Designing a nanobody against a bacterial helix-turn-helix regulator

Our target is a bacterial helix-turn-helix transcriptional regulator, or possibly one domain of it. The site combines two helical patches with an adjoining loop. Nothing here has been tested at the bench: every structure and every effect on binding is a computed prediction.

The target sequence: MTRKAVNNDLLVQLEEVLNNYFTTETTLNKGLPSVQDIAHKVNLSPSYLSDLLRNTTGQNAQQYIQNHLIERAKELLSTTNLSVSEIAYQLGFEYSQSFSKLFKKNTKQTPLEYRQSFN

The starting nanobody: QVQLQESGGGLVQAGGSLRLSCAASGNISGIGRSGWYRQAPGKEREFVAGIARRSTFYADSVKGRFTISRDNAKNTVYLQMNSLKPEDTAVYYCAAFDSVEDRWYWGQGTQVTVSS

Modelled complex:
Amino acid sequence: MTRKAVNNDLLVQLEEVLNNYFTTETTLNKGLPSVQDIAHKVNLSPSYLSDLLRNTTGQNAQQYIQNHLIERAKELLSTTNLSVSEIAYQLGFEYSQSFSKLFKKNTKQTPLEYRQSFN
Amino acid sequence: QVQLQESGGGLVQAGGSLRLSCAASGNISGIGRSGWYRQAPGKEREFVAGIARRSTFYADSVKGRFTISRDNAKNTVYLQMNSLKPEDTAVYYCAAFDSVEDRWYWGQGTQVTVSS
């Protein structure tokens, strides 16, 4: 198996873990999962996971994880009537403001601005 | 396995108050987030209030009237409902997230009826 084939298999496993992590049934009680949390679930050291993601995607591990959380938030904003407060709660944020700040940092829009852009 | 039991529902006149309780039992060591949801006849279940480690969350329709709190010694979550309106009539469900099992547990529900 080539190095690229091994890396692709690990990326597929990582995507499955992240997708499961951000469902309502697997959300952690502290919001955004740490690099350590995700590395543990895929049986990698945090250092190895970070190097893998940097070498294959150009992103550090924290940004990669944040992007998945943001895509989940976008899905909830566009497909449901849940309030911003409930979305923050379901995604495991301690404070609704923390969700709003992260969302705006990553998308350049507040959660409400993003939702309104679909109308 | 976690078991949740709601109590405190009933019939109350508009403007009145009720306090709901949700007692958790079983293997509760992983319970972190807890909350209340409600479902009126013919409607989808909707979020009412949630409590995280140090903060609370409220649906816009109940903010300022309802207060969620928790007594960790009793493993019980409360919903104080003030200034009740007929629109608050619903079955109220307690829910808690178990971080060890990575899943939500739900109670059986308690009926709240607010007469005009």
């Amino acid at each position: 198996m080539t190095r690229k084939a091994v890396n692709n298999d690990l990326l597929v496993q990582l995507e499955e873990v992240l997708n499961n992590y951000f469902t309502t049934e697997t959300t952690l009680n502290k919001g955004l999962p740490s690099v350590q949390d995700i590395a543990h679930k895929v049986n990698l050291s945090p250092s190895y996971l970070s190097d893998l993601l940097r070498n294959t995607t150009g992103q550090n591990a924290q940004q990669y994880i944040q992007n998945h959380l943001i895509e989940r938030a976008k899905e909830l904003l566009s497909t449901t009537n849940l309030s911003v407060s409930e979305i923050a709660y379901q995604l495991g944020f301690e404070y609704s403001q923390s969700f709003s700040k992260l969302f705006k940092k990553n998308t350049k829009q507040t959660p409400l601005e993003y939702r309104q852009s679909f109308n | 396995q976690v078991q949740l039991q709601e109590s405190g529902g009933g019939l109350v006149q508009a403007g009145g108050s009720l306090r709901l309780s949700c007692a958790a039992s079983g293997n509760i060591s992983g319970i972190g987030r807890s909350g209340w949801y409600r479902q009126a006849p013919g409607k989808e279940r909707e979020f009412v209030a949630g409590i995280a480690r140090r903060s609370t969350f409220y649906a816009d329709s109940v903010k300022g009237r309802f207060t969620i709190s928790r007594d960790n010694a009793k493993n019980t979550v409360y919903l104080q409902m003030n200034s009740l309106k007929p629109e608050d009539t619903a079955v109220y469900y307690c829910a808690a997230f178990d971080s060890v099992e990575d899943r939500w547990y739900w109670g059986q529900g308690t009926q709240v009826t607010v007469s005009s």

Numbering runs sequentially along each chain, without an antibody scheme. The target's helical patches span Glu25 to Lys30 and Ser85 to Tyr89, and its loop runs from Gly92 to Tyr95, just before Ser96. Each candidate mutates the binder and is compared with the parent sequence, our best design so far.

Candidate 1. Here is the binder carrying G32F, R33K, F57L and D102S, which is predicted to underperform the parent sequence. Originally, binder Arg33 in CDR1 hydrogen-bonds to target Asn29 and the backbone of Gly92 and Phe93, while binder Phe57 in CDR2 lies against target Ala88, Tyr89 and Glu94 through Ser96. No reliable binding pose emerges, so we cannot say which mutation is responsible.

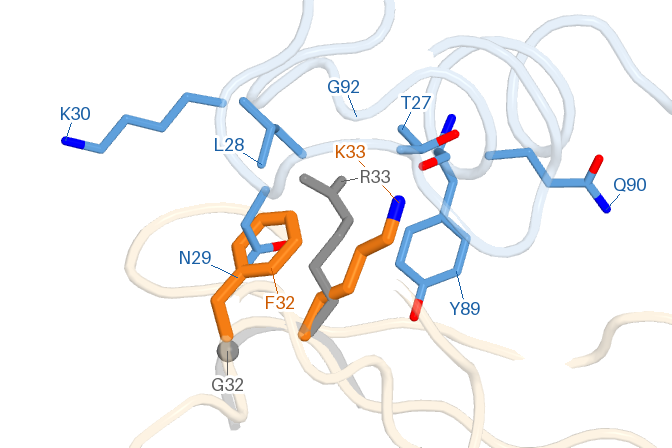
R33K and G32F overlaid on the earlier pose near target Asn29, Tyr89 and Gly92, with old side chains gray, new ones orange and target residues blue. Each close-up shows one of several predicted models, with close polar atoms joined by dashes; the discussion ignores those that don't recur across predictions.

Candidate 2. If I had to sum up R33K with R53K in a word, the prediction is "worse". The placement is again uncertain. Binder Arg53 uses only its backbone to bond with target Glu94, so I suspect position 33: lysine keeps the charge but lacks arginine's broad, hydrogen-bonding guanidinium group.

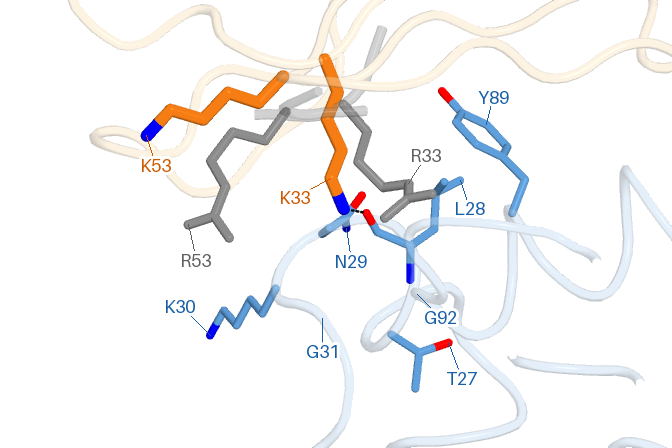
R33K and R53K, with target Asn29, Tyr89 and Gly92.

Candidate 3. When you put G32T and G50F into the binder, predicted affinity falls. Binder Gly32 has no lasting contact, and Gly50 in CDR2 only grazes target Tyr89. A phenyl ring might crowd that tyrosine, but without a trustworthy pose this is conjecture.

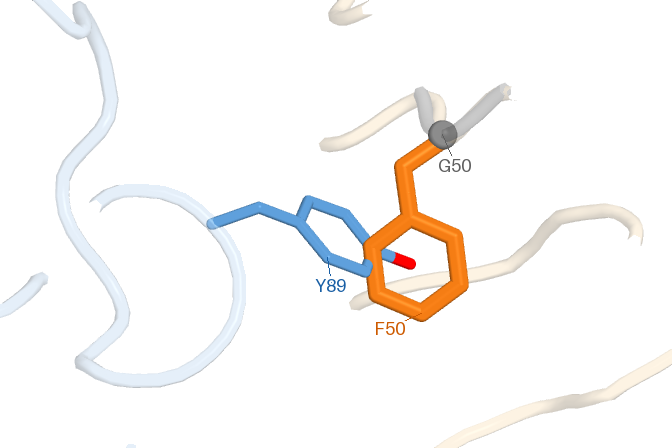
G50F overlaid on the earlier pose beside target Tyr89.

Candidate 4. With D102H and R103N in CDR3, modelled engagement is weaker than the parent's. Binder Asp102 merely brushes target Thr26 and Lys41, and Arg103 has no stable partner. The variant cannot be placed with confidence, and those sparse contacts don't explain the loss.

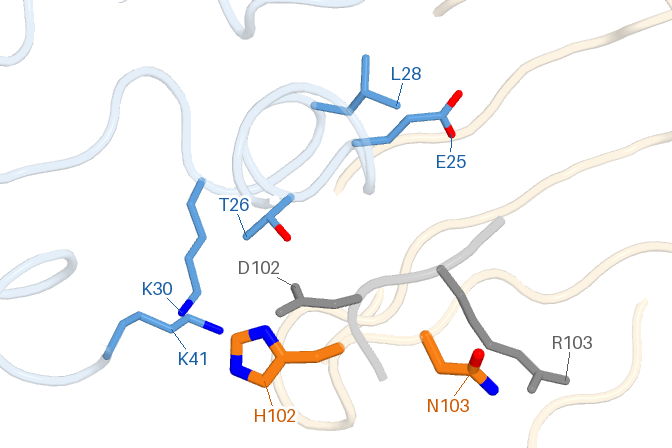
D102H and R103N near target Thr26, Lys30 and Lys41.

Candidate 5. In the R53Q, F97G variant, predicted recognition is greatly improved. Binder Gln53 keeps the backbone bond to target Glu94. In CDR3, Phe97 rested against target Thr27, whereas Gly97 just skims Asn29. Binder Arg33 shifts its backbone partner from target Gly92 to Leu28, and binder Ala52 settles against target Glu94. Removing the ring may let the binder sit better, although neither mutation is tested alone. Both are carried forward.

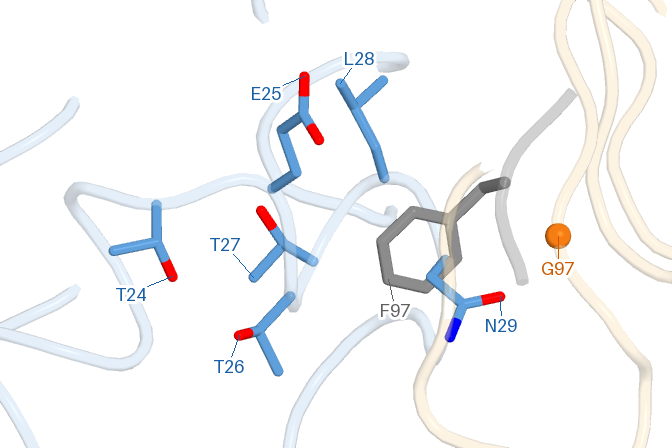
F97G beside target Thr27, Leu28 and Asn29.

Candidate 6. Now the binder carries G30S, Q53R, D98S and D102N, and it is predicted to outperform its parent. Binder Asp102 had come to bond with target Asn29 and lean on Lys30; Asn102 does both and also hydrogen-bonds to target Thr26. An amide both donates and accepts hydrogen bonds, which may suit this polar patch. Binder Ser30, Arg53 and Ser98 contribute little direct contact. All four mutations enter the parent sequence, restoring the original Arg53.

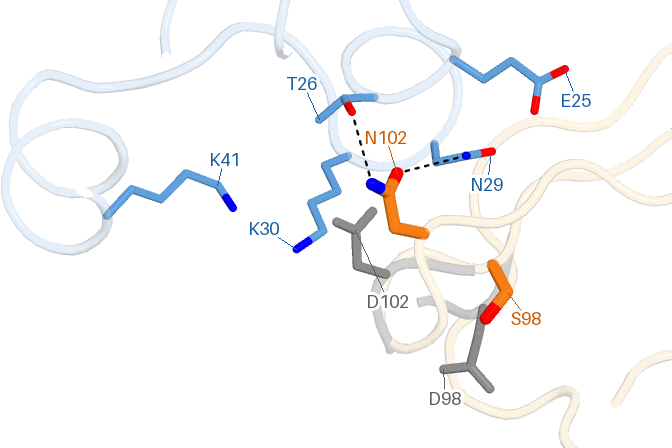
D102N and D98S near target Thr26, Asn29 and Lys30.

Candidate 7. My verdict on S34G, G35D, A52E and R53T, going by the prediction, is "much worse". No dependable pose results. In the parent, the backbone of binder Ser34 bonds to target Tyr89, with binder Gly35 close by. Aspartate could crowd that spot, and binder Glu52 could repel target Glu94.

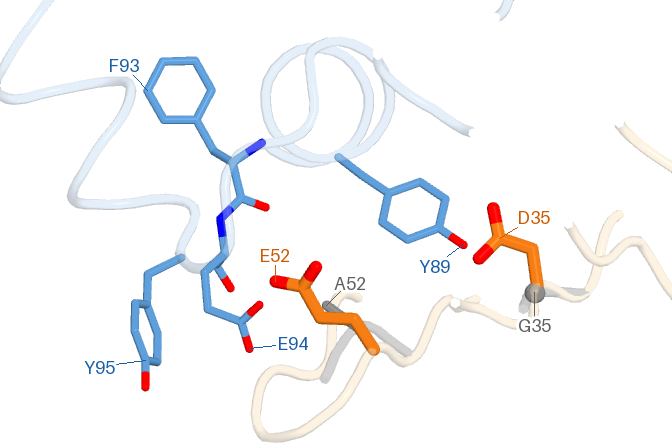
A52E and G35D overlaid on the earlier pose near target Tyr89 and Glu94.

Candidate 8. Put in R53Q, S55T, S98M and R103Y, and predicted affinity falls sharply. Binder Ser55 hydrogen-bonds closely with target Glu94 and touches Tyr95, so a branched threonine may fit poorly. But the variant's position is unresolved, and the CDR3 mutations near target Asn29 could equally be responsible.

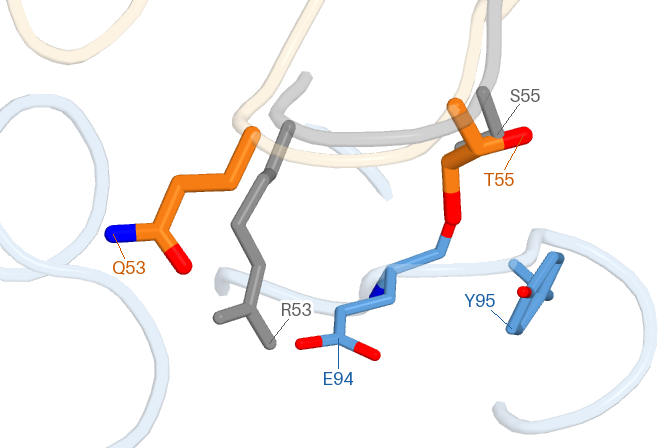
S55T and R53Q beside target Glu94 and Tyr95.

Candidate 9. With G97R, S98T, R103M and W104Y in place, the target is predicted to be engaged far less well. Binder Trp104 has been resting on target Glu25 and Leu28, while the other mutated positions lightly touch Asn29. We get no convincing pose; refilling position 97 and shrinking the ring at 104 are both plausible causes.

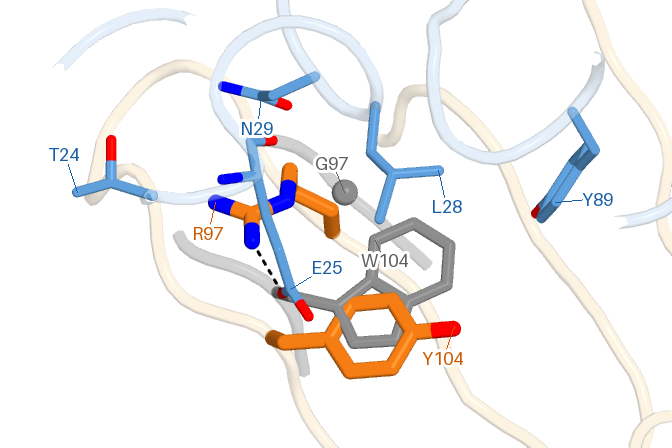
W104Y and G97R near target Glu25, Leu28 and Asn29.

Candidate 10. In the S98Q, W104N variant, modelled recognition is much poorer. Binder Asn104 hydrogen-bonds to target Glu25 but gives up tryptophan's packing, and Gln98 finds no steady partner. Binder Asn102 also loses its bond to target Asn29 and its packing with Lys30. A new hydrogen bond seems a poor trade for that broad nonpolar surface.

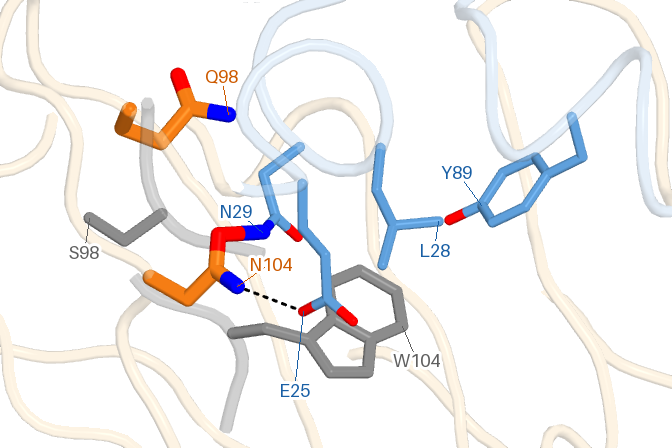
W104N and S98Q near target Glu25, Leu28 and Asn29.

Candidate 11. This binder carries R54M, F57Y, N102E and W104V, and is predicted to fall far short of the parent. Binder Met54 keeps its backbone bond to target Glu94, Tyr57 adds hydrogen bonds to the target backbone from Phe93 to Ser96, and Glu102 forms a salt bridge with target Lys41. However, the bond from position 102 to target Thr26 disappears, and Val104 offers less surface than tryptophan. Extra polar contacts must pay for displacing water, and here they apparently don't compensate.

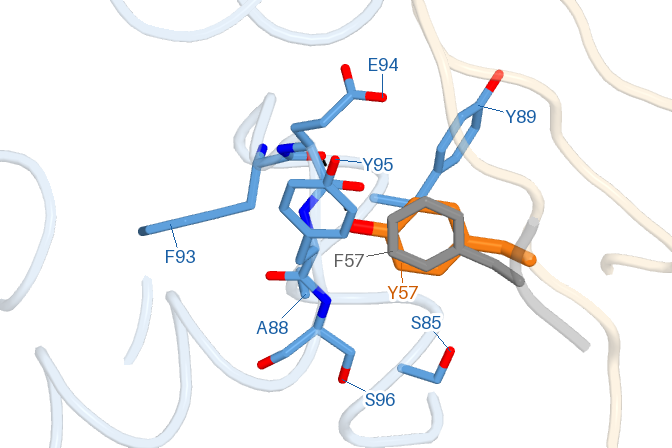
F57Y against target Tyr89 and Phe93 through Ser96.

Candidate 12. Summing up G50P, A52S, F57I and G97T, the computed answer is "far worse". Binder Phe57 loses its ring beside target Tyr89, and two glycines give way to more constrained residues. Packing or backbone shape could suffer, but no credible pose tells us which.

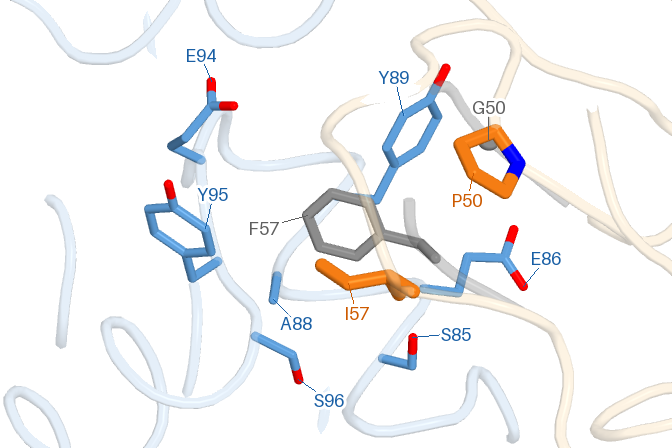
F57I and G50P overlaid on the earlier pose near target Ala88, Tyr89 and Tyr95.

Candidate 13. When you introduce S98D and S99V, expected affinity falls. Binder Asp98, like the serine, only grazes target Asn29. Binder Ser99 sat against target Lys30, whereas valine hardly reaches it. A small polar residue may suit that lysine better, though the added charge at 98 could also matter.

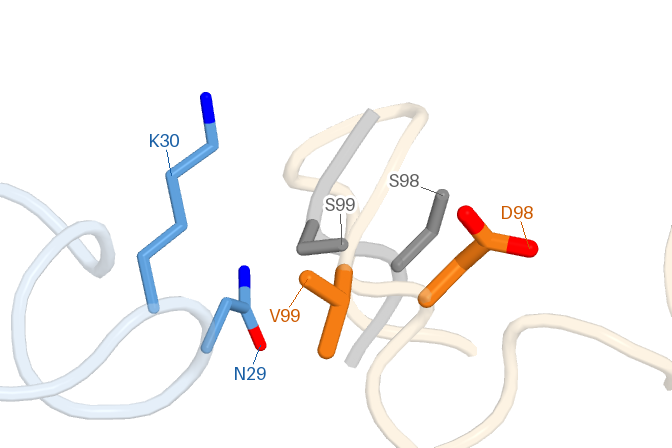
S99V and S98D beside target Asn29 and Lys30.

Candidate 14. With G50K, I51L, F57I and S98V, predicted engagement is far weaker, and the pose is uncertain. Binder positions 50, 51 and 57 all border target Tyr89 in the parent. Adding a long lysine while removing the aromatic ring may spoil the fit around it.

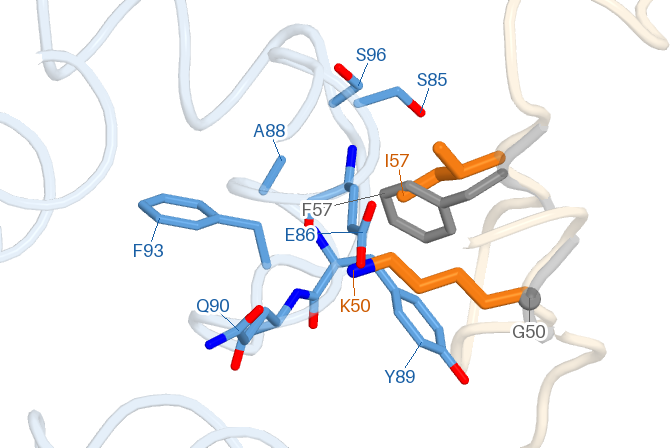
F57I and G50K overlaid on the earlier pose around target Glu86, Ala88 and Tyr89.

Candidate 15. In the G97Y, W104M variant, computed recognition is much poorer. Binder Tyr97 gains packing and a hydrogen bond with target Asn29, but Met104 abandons target Glu25 and Leu28. Binder Asn102 loses its bonds to target Thr26 and Asn29, suggesting that the pair unsettles CDR3.

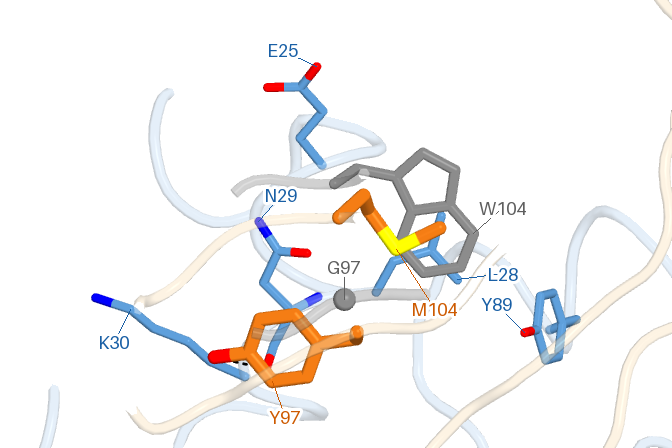
W104M and G97Y near target Glu25, Leu28 and Asn29.

Candidate 16. Here the binder carries G32V, A52G, G97A and V100S, and is predicted to underperform the parent by a wide margin. These positions touch the target lightly or not at all, and no firm pose emerges. The contacts offer no explanation, though the glycines may permit loop shapes that other residues resist.

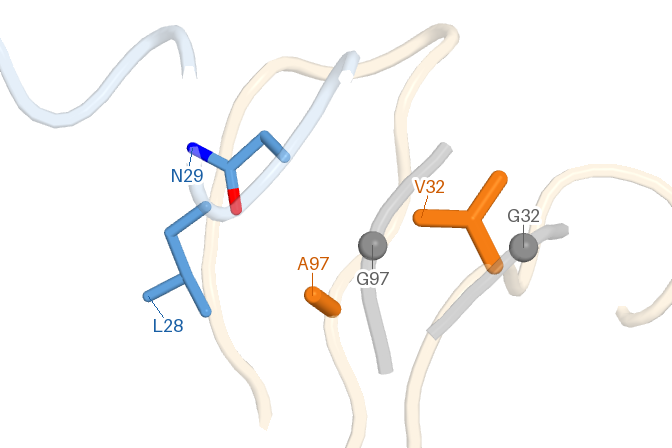
G97A and G32V, with target Leu28 and Asn29.

Candidate 17. For F57I with S98D, I'd sum up the prediction as "much worse". Binder Ile57 still meets target Tyr89, Glu94 and Tyr95 and picks up Ser85, but loses Ala88 and Ser96. Binder Asp98 still only brushes target Asn29. S98D accompanied a smaller loss in candidate 13, so I infer that the flat ring matters, although its removal isn't isolated.

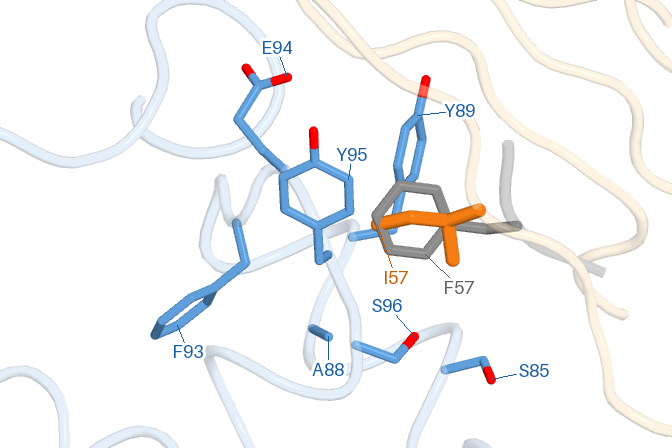
F57I among target Ser85, Ala88, Tyr89 and Glu94 through Ser96.

Candidate 18. When you put S34M and S55G into the binder, predicted affinity rises. Binder Met34 preserves the backbone bond to target Tyr89. Gly55 gives up serine's side-chain bonding and its contact with target Tyr95, but keeps a backbone bond to Glu94, against which binder Ala52 packs again. Glycine may let CDR2 nestle closer, though either mutation could supply the gain. Both are kept.

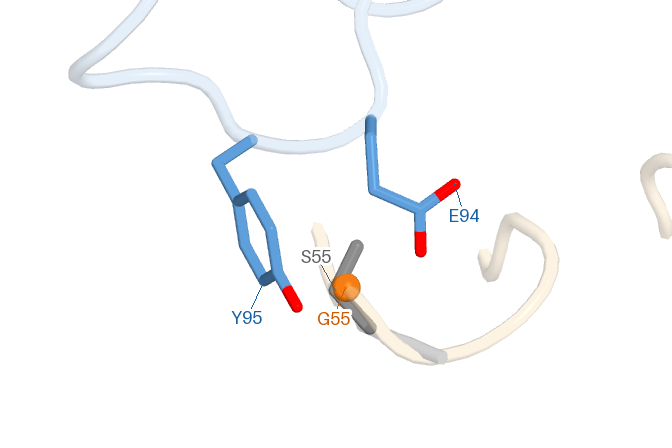
S55G beside target Glu94 and Tyr95.

Candidate 18 is our best design overall, with a confidently modelled interface and predicted binding far better than the start. It carries G30S, S34M, S55G, F97G, D98S and D102N.

The final sequence: QVQLQESGGGLVQAGGSLRLSCAASGNISSIGRMGWYRQAPGKEREFVAGIARRGTFYADSVKGRFTISRDNAKNTVYLQMNSLKPEDTAVYYCAAGSSVENRWYWGQGTQVTVSS

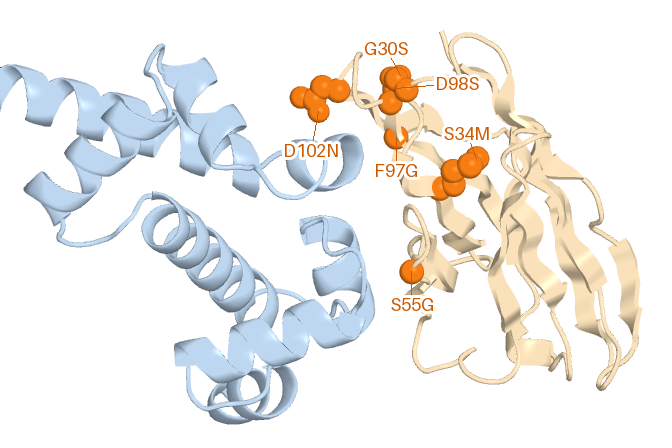
The final complex, with the target pale blue, the binder pale orange and side chains that differ from the start as orange spheres.

So what does this target want? Around target Tyr89, the predictions favor aromatic packing from binder Phe47, Phe57 and Trp104, with the tryptophan also covering target Leu28. They favor binder Arg33 bonding to the backbone of target Gly92 and Phe93. Target Glu94 is held by the binder's backbone at positions 53 to 55, and target Tyr89 by the backbone at 34. Against target Thr26, Asn29 and Lys30, the favored residues are small and polar: binder Asn102 and Ser99.

The predictions also favor glycine at binder positions 50, 55 and 97. They argue against bulk there, against giving up the rings at 57 and 104, and against trading packing for extra polar contacts. Since these mutations always came in groups, each preference remains an inference.